Edits to a minibinder against an Edwardsiella phosphotransferase

The target is a phosphotransferase from Edwardsiella, possibly a single domain of it.

Target sequence: MWGSIGAARGGRCGWGAAAGLGPTCYGTVDGWLLAGWLPGETLAPGALSMAQLAALVVRLHRLPPRLTSRSLRRYCAAYWAQLAPERRGFLAQRVHQRWQRRREPRPLKLALLHMDIHDGNLIGADGAVGLIDWEYAASGDIALDLAALSRNYALDGAGRAELVAAYCRQGGYRDAARLLQQLNRWLGWVDYMAWLWFELRWQQTQQPIYRRQADVLLRNLTQ

Starting binder sequence: MKYTILRVSKEDPEYEKAMEIIKNAEKPQRFVLRNANGNEVEVYVYLKDGILKMTVIAPDKEILNLVSMDFAEKVMNVLLKDKDFREVFGIKD

This is the structural model for those sequences.
């Protein structure tokens, strides 16, 4: 999980409300996050076009970063440290060590990132779209948020190019080719983080779907 | 502060009646609880006949068992400390 749900969620939970995009946060109660309900309904899958998704993300990224950006490597190291020994086998250790030695892309532009944009987190009301589930929010490179979104929507190369083009047409960044290259550099990092997140979810919940997703990502990352 | 708590699941026959009460209640406020496992529970707080009421709605009976009366009281206590919540319900203390 992106940092601890407890203390970290208390700090990040309010960022969406302060930005006018998300619900009020009341903190945690015995490990449950308590938040206000953002008025409206969860949008149907596919309700937003790529252009509309890009517009939402541009609007988000115009907000100033709330904290200094934190290294994704440090987040992943913290997740790794929480894994049970039986999940730290030979291949897992090789992938972890390889990515811990990699240099992160230098940010193109820092912004407030949501990190978990997908149809289930989109709320529509009165012609406006809001975001929920700010628990993974961070300050970081705009391209990282786009890479995470790309994975949540299972975009291929053409889809990622379309997203970047729409994002740039709406003023999010001036150089589409550079932004697309940067997005693609983040994809492996997103997969590495997602792998560790699914491992922790498996450990916490014992739900087989999380183990299966973790195993798929580890195979892909072993390349 | 005096209030009452109802815990119901969407599987309970009483669920539809609970939602009708909330629909017709004064100043209904809606909240969500989420845990690390991805479980989600809805919370409504409202006034009925001048009495502050909380209704906790779980998707099924299994999740409802995770939200005990003691837990629900802790949730209400957190909300009662919030300035905007207190303003909505006219709570001075």
């Amino acid at each position: 999980m992106w940092g601890s749900i407890g203390a970290a969620r208390g700090g990040r939970c309010g960022w969406g409300a302060a930005a006018g995009l998300g619900p009020t946060c009341y903190g945690t109660v015995d490990g449950w996050l308590l938040a206000g309900w953002l008025p409206g309904e969860t949008l149907a899958p596919g309700a937003l076009s790529m252009a509309q998704l890009a517009a939402l993300v541009v609007r988000l990224h115009r907000l100033p970063p709330r904290l200094t950006s934190r290294s994704l490597r440090r987040y992943c190291a913290a997740y790794w440290a929480q894994l049970a020994p039986e999940r730290r086998g030979f291949l897992a250790q090789r992938v972890h060590q390889r990515w811990q030695r990699r240099r992160e892309p230098r940010p193109l532009k820092l912004a407030l990132l949501h990190m978990d944009i997908h149809d289930g987190n989109l709320i529509g009301a009165d012609g406006a779209v809001g975001l929920i589930d700010w628990e993974y929010a961070a300050s970081g490179d705009i391209a990282l948020d786009l890479a995470a979104l790309s994975r949540n929507y299972a975009l291929d190369g053409a889809g990622r190019a379309e997203l970047v083009a729409a994002y740039c047409r709406q003023g999010g960044y001036r150089d589409a080719a550079r932004l697309l290259q940067q997005l693609n550099r983040w994809l492996g990092w997103v997969d590495y983080m997602a792998w560790l997140w699914f491992e922790l979810r498996w450990q916490q919940t014992q739900q087989p779907i999380y183990r299966r997703q973790a195993d798929v990502l580890l195979r892909n990352l072993t390349q | 502060m005096k209030y009452t708590i109802l815990r119901v699941s969407k599987e309970d026959p009483e669920y539809e009646k609970a939602m009708e009460i909330i629909k017709n209640a004064e100043k209904p406020q809606r909240f969500v609880l989420r845990n690390a496992n991805g479980n989600e529970v809805e919370v409504y707080v409202y006034l009925k006949d001048g009495i502050l009421k909380m209704t906790v709605i779980a998707p099924d009976k299994e999740i409802l068992n995770l939200v005990s009366m003691d837990f629900a009281e802790k949730v209400m206590n957190v909300l009662l400390k919030d300035k905007d919540f207190r303003e909505v319900f006219g709570i001075k203390d």

Every structure and binding outcome here comes from prediction, not from measurement.

The first variant makes F31Y in the binder's second strand, where Phe31 rests against target Tyr26 and Ala35. Predicted binding is essentially unchanged. Tyr31 keeps the same partners, so its hydroxyl seems to add little, and the starting design remains the current lead.

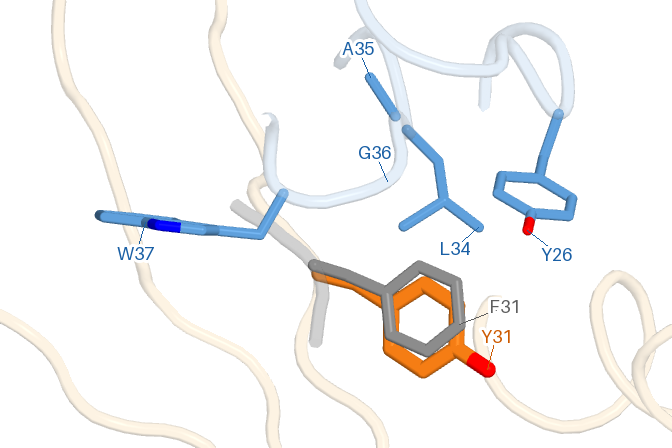
F31Y near target Tyr26 and Ala35, with the old side chain gray, the new one orange and target residues blue. These views use one predicted model apiece and draw its polar contacts as dashes; a bond that most other predictions lack is treated as absent in the text.

A36Y alters a binder loop residue that only grazes target Gly31. This variant is predicted to bind about as tightly as the current lead. Tyr36 merely brushes target Gly31 and Arg201, apparently finding no pocket, and is not kept.

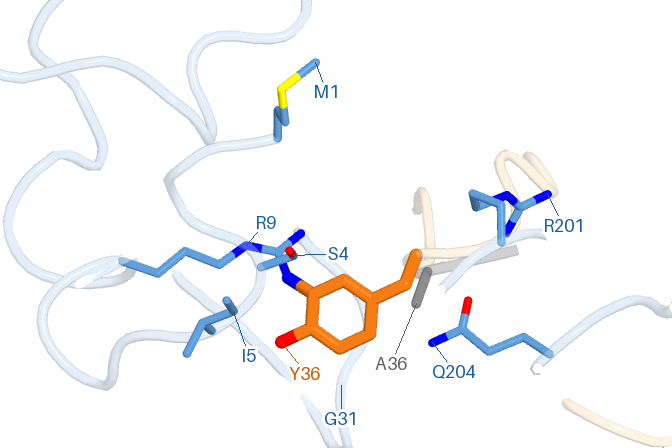
A36Y near target Gly31 and Arg201.

R34K and E62A come together. Binder Arg34, in the second strand, makes a backbone hydrogen bond with target Leu33 and a salt bridge with target Asp133, while helical Glu62 has no lasting contact. The pair is predicted to boost binding and is carried forward. Lys34 keeps both interactions and lies against target Asp133 and Glu135. The binder's Ala36 backbone gains hydrogen bonds to target Tyr136 and Trp197, and its Asn39 gains one to target Arg201. Lysine may let the neighboring loop settle closer, though Ala62, still out of contact, could contribute.

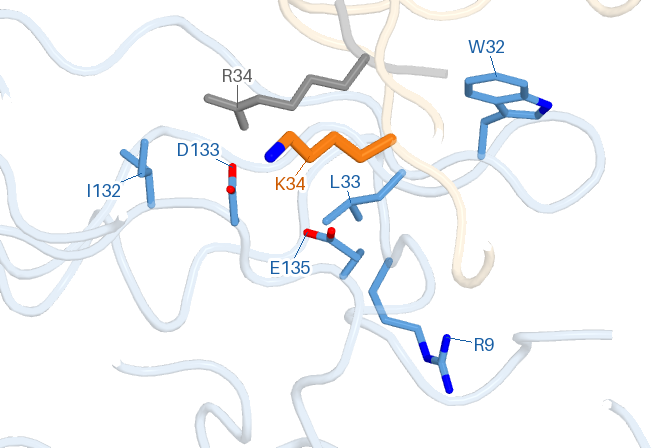
R34K near target Leu33, Asp133 and Glu135.

K74N and V75Y change the binder's third helix. Lys74 touches target Val29 and pairs with target Asp30, and Val75 meets target Val29 and Leu34. The variant is predicted to bind far more weakly. It cannot be placed reliably on the target, so its contacts are unknown. Losing the charge pair and crowding a valine-sized space are both plausible causes.

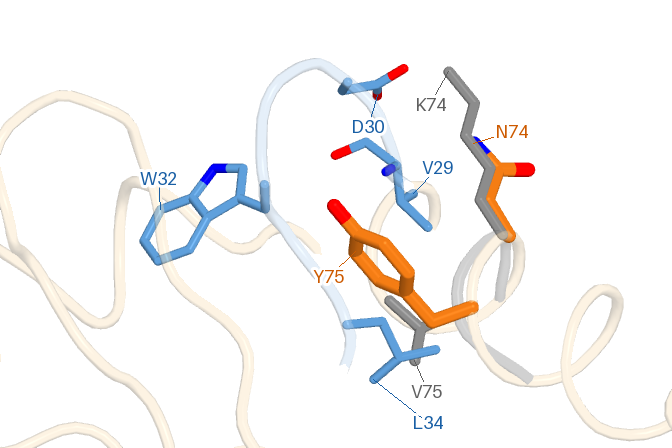
K74N and V75Y laid onto the earlier design's pose, near target Val29, Asp30 and Leu34.

The next variant combines F31M with V67A. Binder Phe31 lies against target Tyr26 and Ala35, and loop residue Val67 against target Trp32. Together the edits are predicted to boost binding, giving a new current lead. Met31 contacts target Tyr26 and Leu34, Ala67 leaves the interface, and binder Glu40 no longer sits near the like charge of target Asp133. Flexible methionine may fit this hydrophobic patch better, but neither edit is isolated.

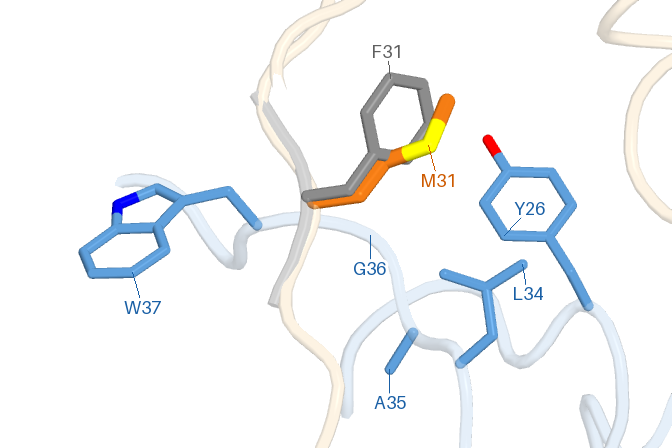
F31M near target Tyr26, Leu34 and Ala35.

I63T changes a residue in the binder's second helix that just skims target Trp32. The variant is predicted to bind more tightly and becomes the current lead. Thr63 has no persistent contact with the target, so the contacts do not explain the gain.

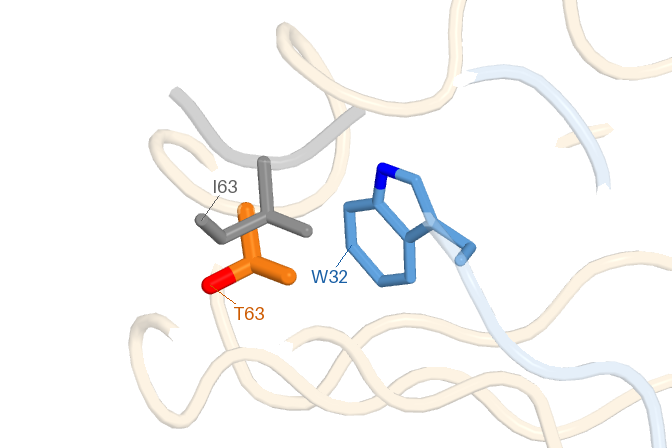
I63T near target Trp32.

N37H is paired with V78R. Binder Asn37, in a loop, hydrogen-bonds to target Gln82 and, through its backbone, to target Arg201. Val78, in the third helix, touches target Val29. The edits are predicted to diminish binding and are dropped. His37 keeps both bonds and adds contact with target Tyr79, while Arg78 bonds to the backbone of target Thr28. These additions may not repay the cost of bringing a charge beside hydrophobic target Val29.

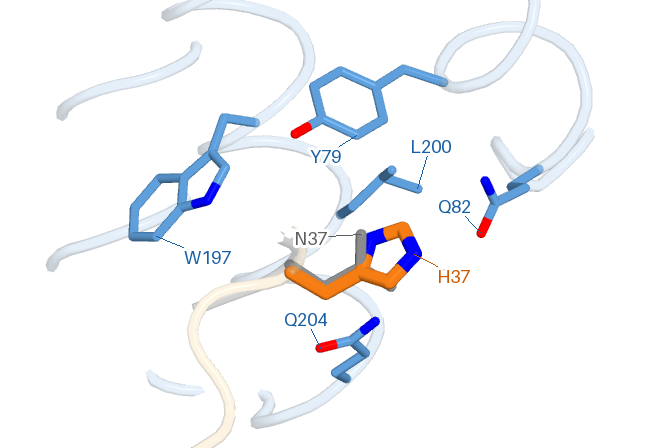
N37H near target Tyr79 and Gln82.

L33I and E42M alter adjacent binder strands. Leu33 sits against target Trp32 and Leu34, and Glu42 scarcely reaches target Trp37. The variant is predicted to bind more weakly. Ile33 extends its contacts to target Val29 and Leu33, and Met42 settles against target Trp37, but binder Val32 loses that ring. The new side chains may disturb the existing fit.

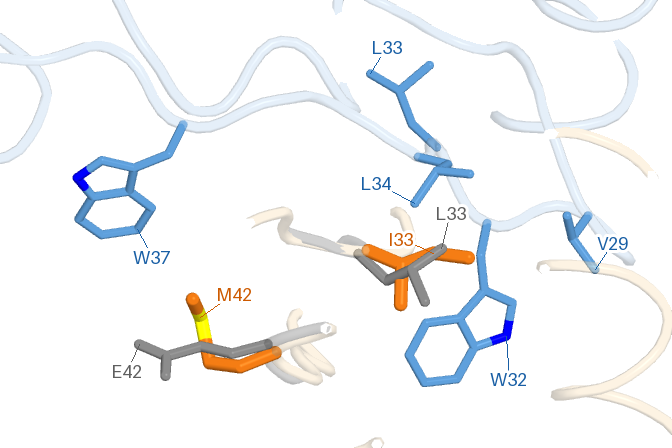
L33I and E42M near target Trp32, Leu34 and Trp37.

G38Y accompanies V75F. Binder Gly38 starts the third strand and bonds through its backbone to target Arg201, while Val75 touches target Val29 and Leu34. The combination is predicted to diminish binding sharply. Tyr38 contacts target Met1, Tyr136, Trp197 and Arg201 but loses the backbone bond, and Phe75 adds target Trp32. Binder Ala36 loses its bond to target Tyr79, suggesting that bulk displaces the loop.

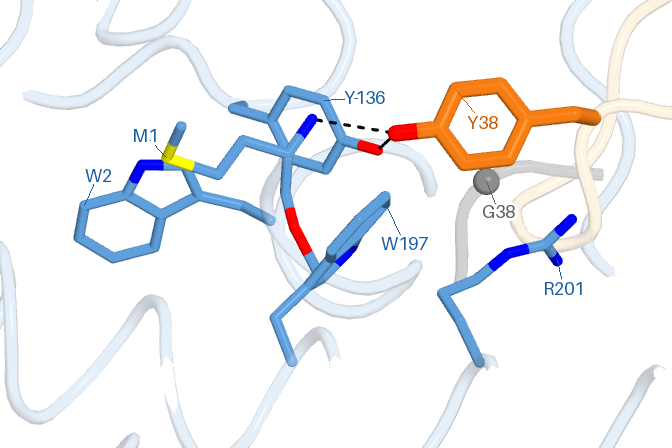
G38Y near target Tyr136, Trp197 and Arg201.

K34L replaces the binder lysine that pairs with target Asp133 and lies against target Glu135. This edit alone is predicted to diminish binding greatly. Leu34 retains only the backbone bond to target Leu33, and binder Ala36 loses its bonds to target Tyr79 and Trp197. A positive charge at this acidic patch probably also helps hold the loop in place.

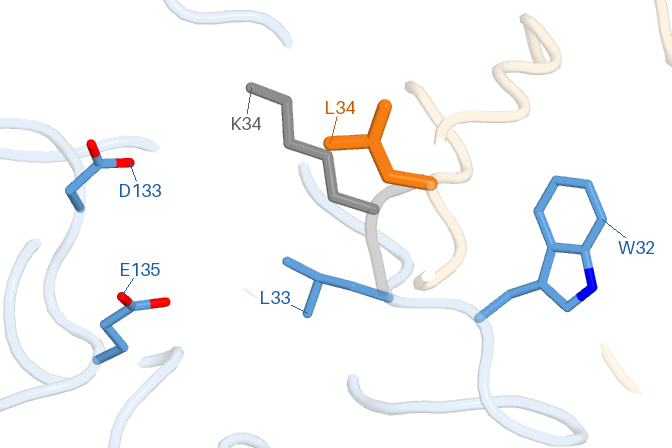
K34L near target Leu33, Asp133 and Glu135.

L79A and D84E affect the binder's third and fourth helices. Leu79 contacts target Tyr26 and Leu34, and Asp84 forms a salt bridge with target Arg12. Predicted binding stays about level, and the current lead stands. Glu84 preserves the bridge. Ala79 hardly reaches target Leu34, but binder Val78 gains contact with target Gly27 and Leu34, perhaps compensating.

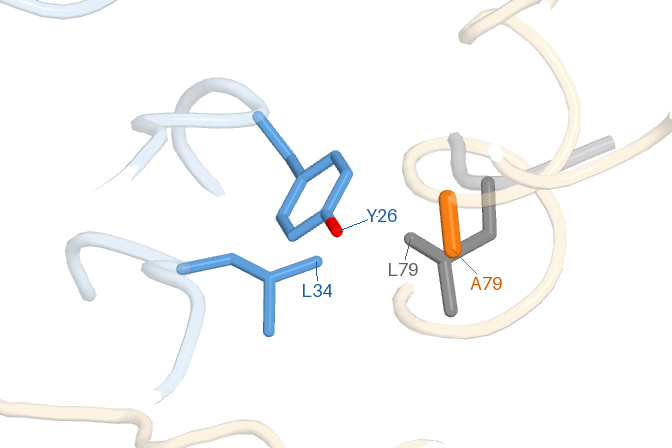
L79A near target Tyr26 and Leu34.

V78R returns with D84Q, replacing binder residues that touch target Val29 and pair with target Arg12, respectively. The variant is predicted to bind more weakly. Arg78 bonds to the backbone of target Tyr26, while neutral Gln84 gives up the salt bridge and only brushes target Thr24. The lost bridge, the arginine or both may be responsible.

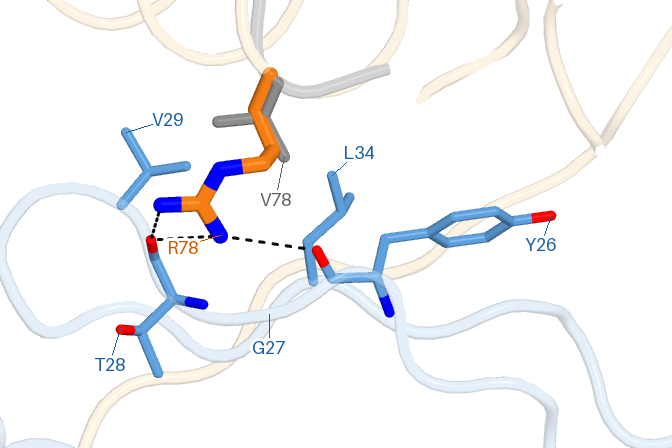
V78R near target Tyr26 and Val29.

K34Y and N37F replace the binder's partners for target Asp133 and Gln82. They are predicted to diminish binding severely. Tyr34 lies along target Asp133, Trp134 and Glu135 without a salt bridge, and Phe37 touches target Tyr79, Gln82 and Leu200 without hydrogen bonds. As with K34L, nonpolar contact seems a poor substitute for charge pairing.

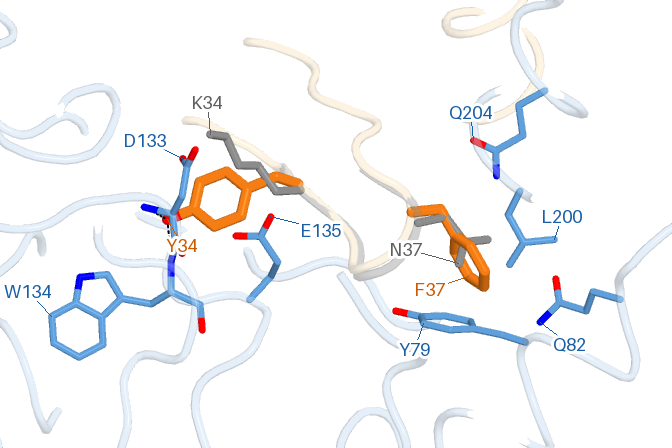
K34Y and N37F near target Tyr79, Gln82, Asp133 and Glu135.

N37E is tried with D82I. Binder Asn37 bonds to target Gln82 and Arg201, and loop residue Asp82 rests against target Tyr26. The variant is predicted to bind much more weakly. Glu37 keeps the backbone bond but loses target Gln82, while Ile82 still touches target Tyr26. The missing bond may matter, although the isoleucine could also be costly.

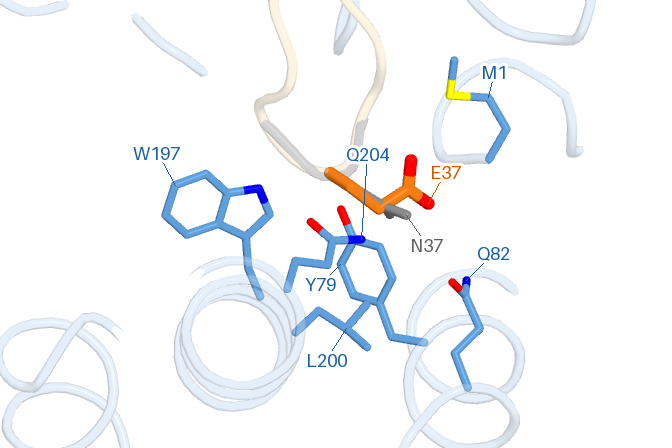
N37E near target Tyr79 and Gln82.

N37E next appears with V75S, which replaces the binder valine against target Val29 and Leu34. This pair is predicted to diminish binding. Here Glu37 retains both of asparagine's bonds and touches target Tyr79, so glutamate need not break them. Ser75 only skims its partners, suggesting a loss of hydrophobic packing.

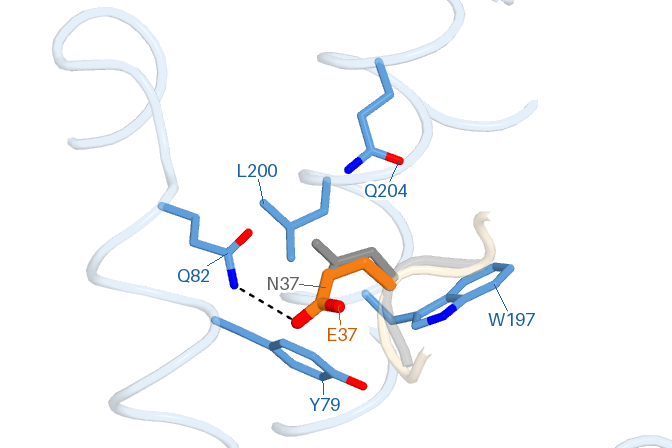
N37E near target Tyr79, Gln82 and Trp197.

N37Q joins F71M. Binder Asn37 bonds to target Gln82 and Arg201, and Phe71, in the third helix, spans target Val29, Asp30 and Trp32. The variant is predicted to bind more weakly. Gln37 preserves both bonds, whereas Met71 reaches only target Trp32. Losing the broad ring is a likely cause, though the longer amide may contribute.

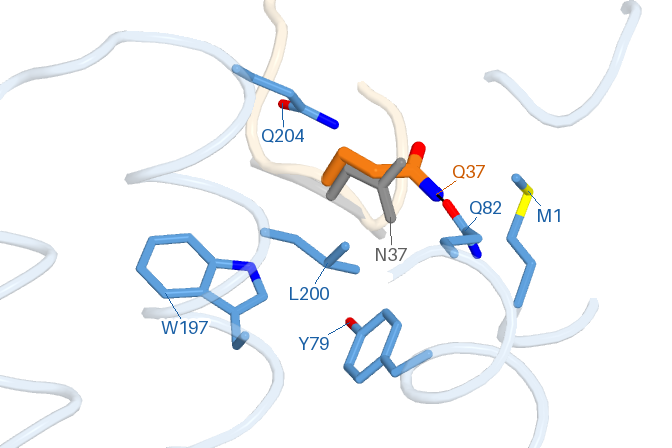
N37Q near target Tyr79, Gln82 and Leu200.

R30V comes with G38V. Binder Arg30, in the second strand, lies against target Trp37 and pairs with its backbone, while Gly38 bonds to target Arg201. The edits are predicted to diminish binding markedly. Val30 keeps the old contacts, but Val38 presses against target Trp197 and Arg201 and loses the backbone bond, as Tyr38 does. Glycine may permit a backbone shape that these side chains disfavor.

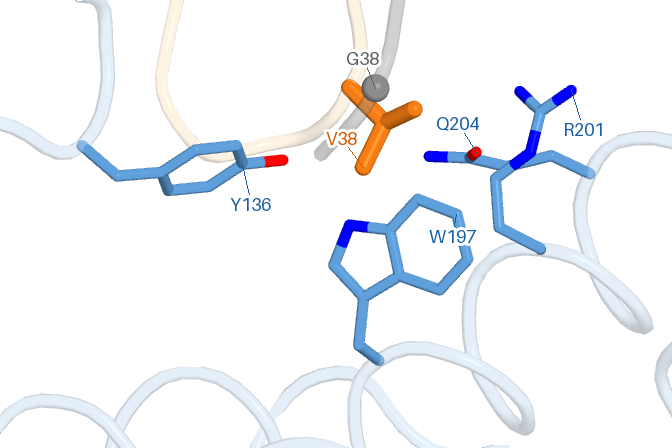
G38V near target Trp197 and Arg201.

The best design overall carries F31M, R34K, E62A, I63T and V67A. It is predicted to bind far more tightly than the starting design, with a confidently modelled interface.

Final binder sequence: MKYTILRVSKEDPEYEKAMEIIKNAEKPQRMVLKNANGNEVEVYVYLKDGILKMTVIAPDKATLNLASMDFAEKVMNVLLKDKDFREVFGIKD

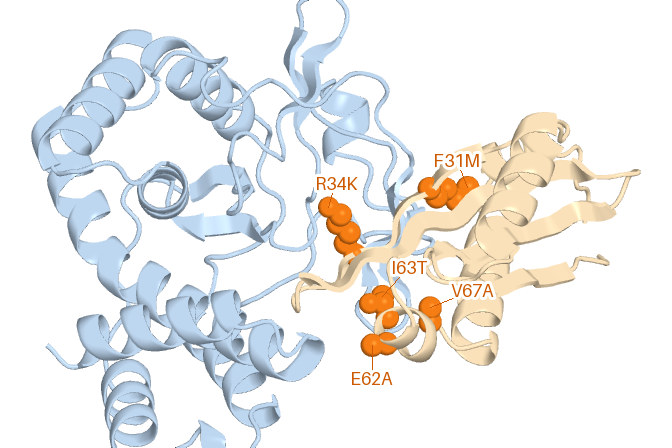
The final complex, with the target pale blue, the binder pale orange and side chains that differ from the start as orange spheres.

For this target, the predictions favor a binder strand whose residues 30, 32 and 34 pair through the backbone with target Trp37, Ala35 and Leu33. Binder position 34 needs a positive charge facing target Asp133 and Glu135, with lysine in the best design. The following loop fares best with Asn37 bonding to target Gln82 and Gly38 to target Arg201, although edits at these positions always come with others.

Against target Tyr26, Val29, Trp32 and Leu34, the predictions favor hydrophobic binder side chains of fitting size: Met31, Leu33, Phe71, Val75 and Val78. At the edges, they favor keeping binder Lys74 opposite target Asp30 and an acid at position 84 opposite target Arg12, while small residues serve at positions 62, 63 and 67. They disfavor an uncharged residue at 34, bulk at 38, aromatic or small polar residues at 75, and arginine at 78. Added contacts generally do not offset lost salt bridges or backbone hydrogen bonds in these models.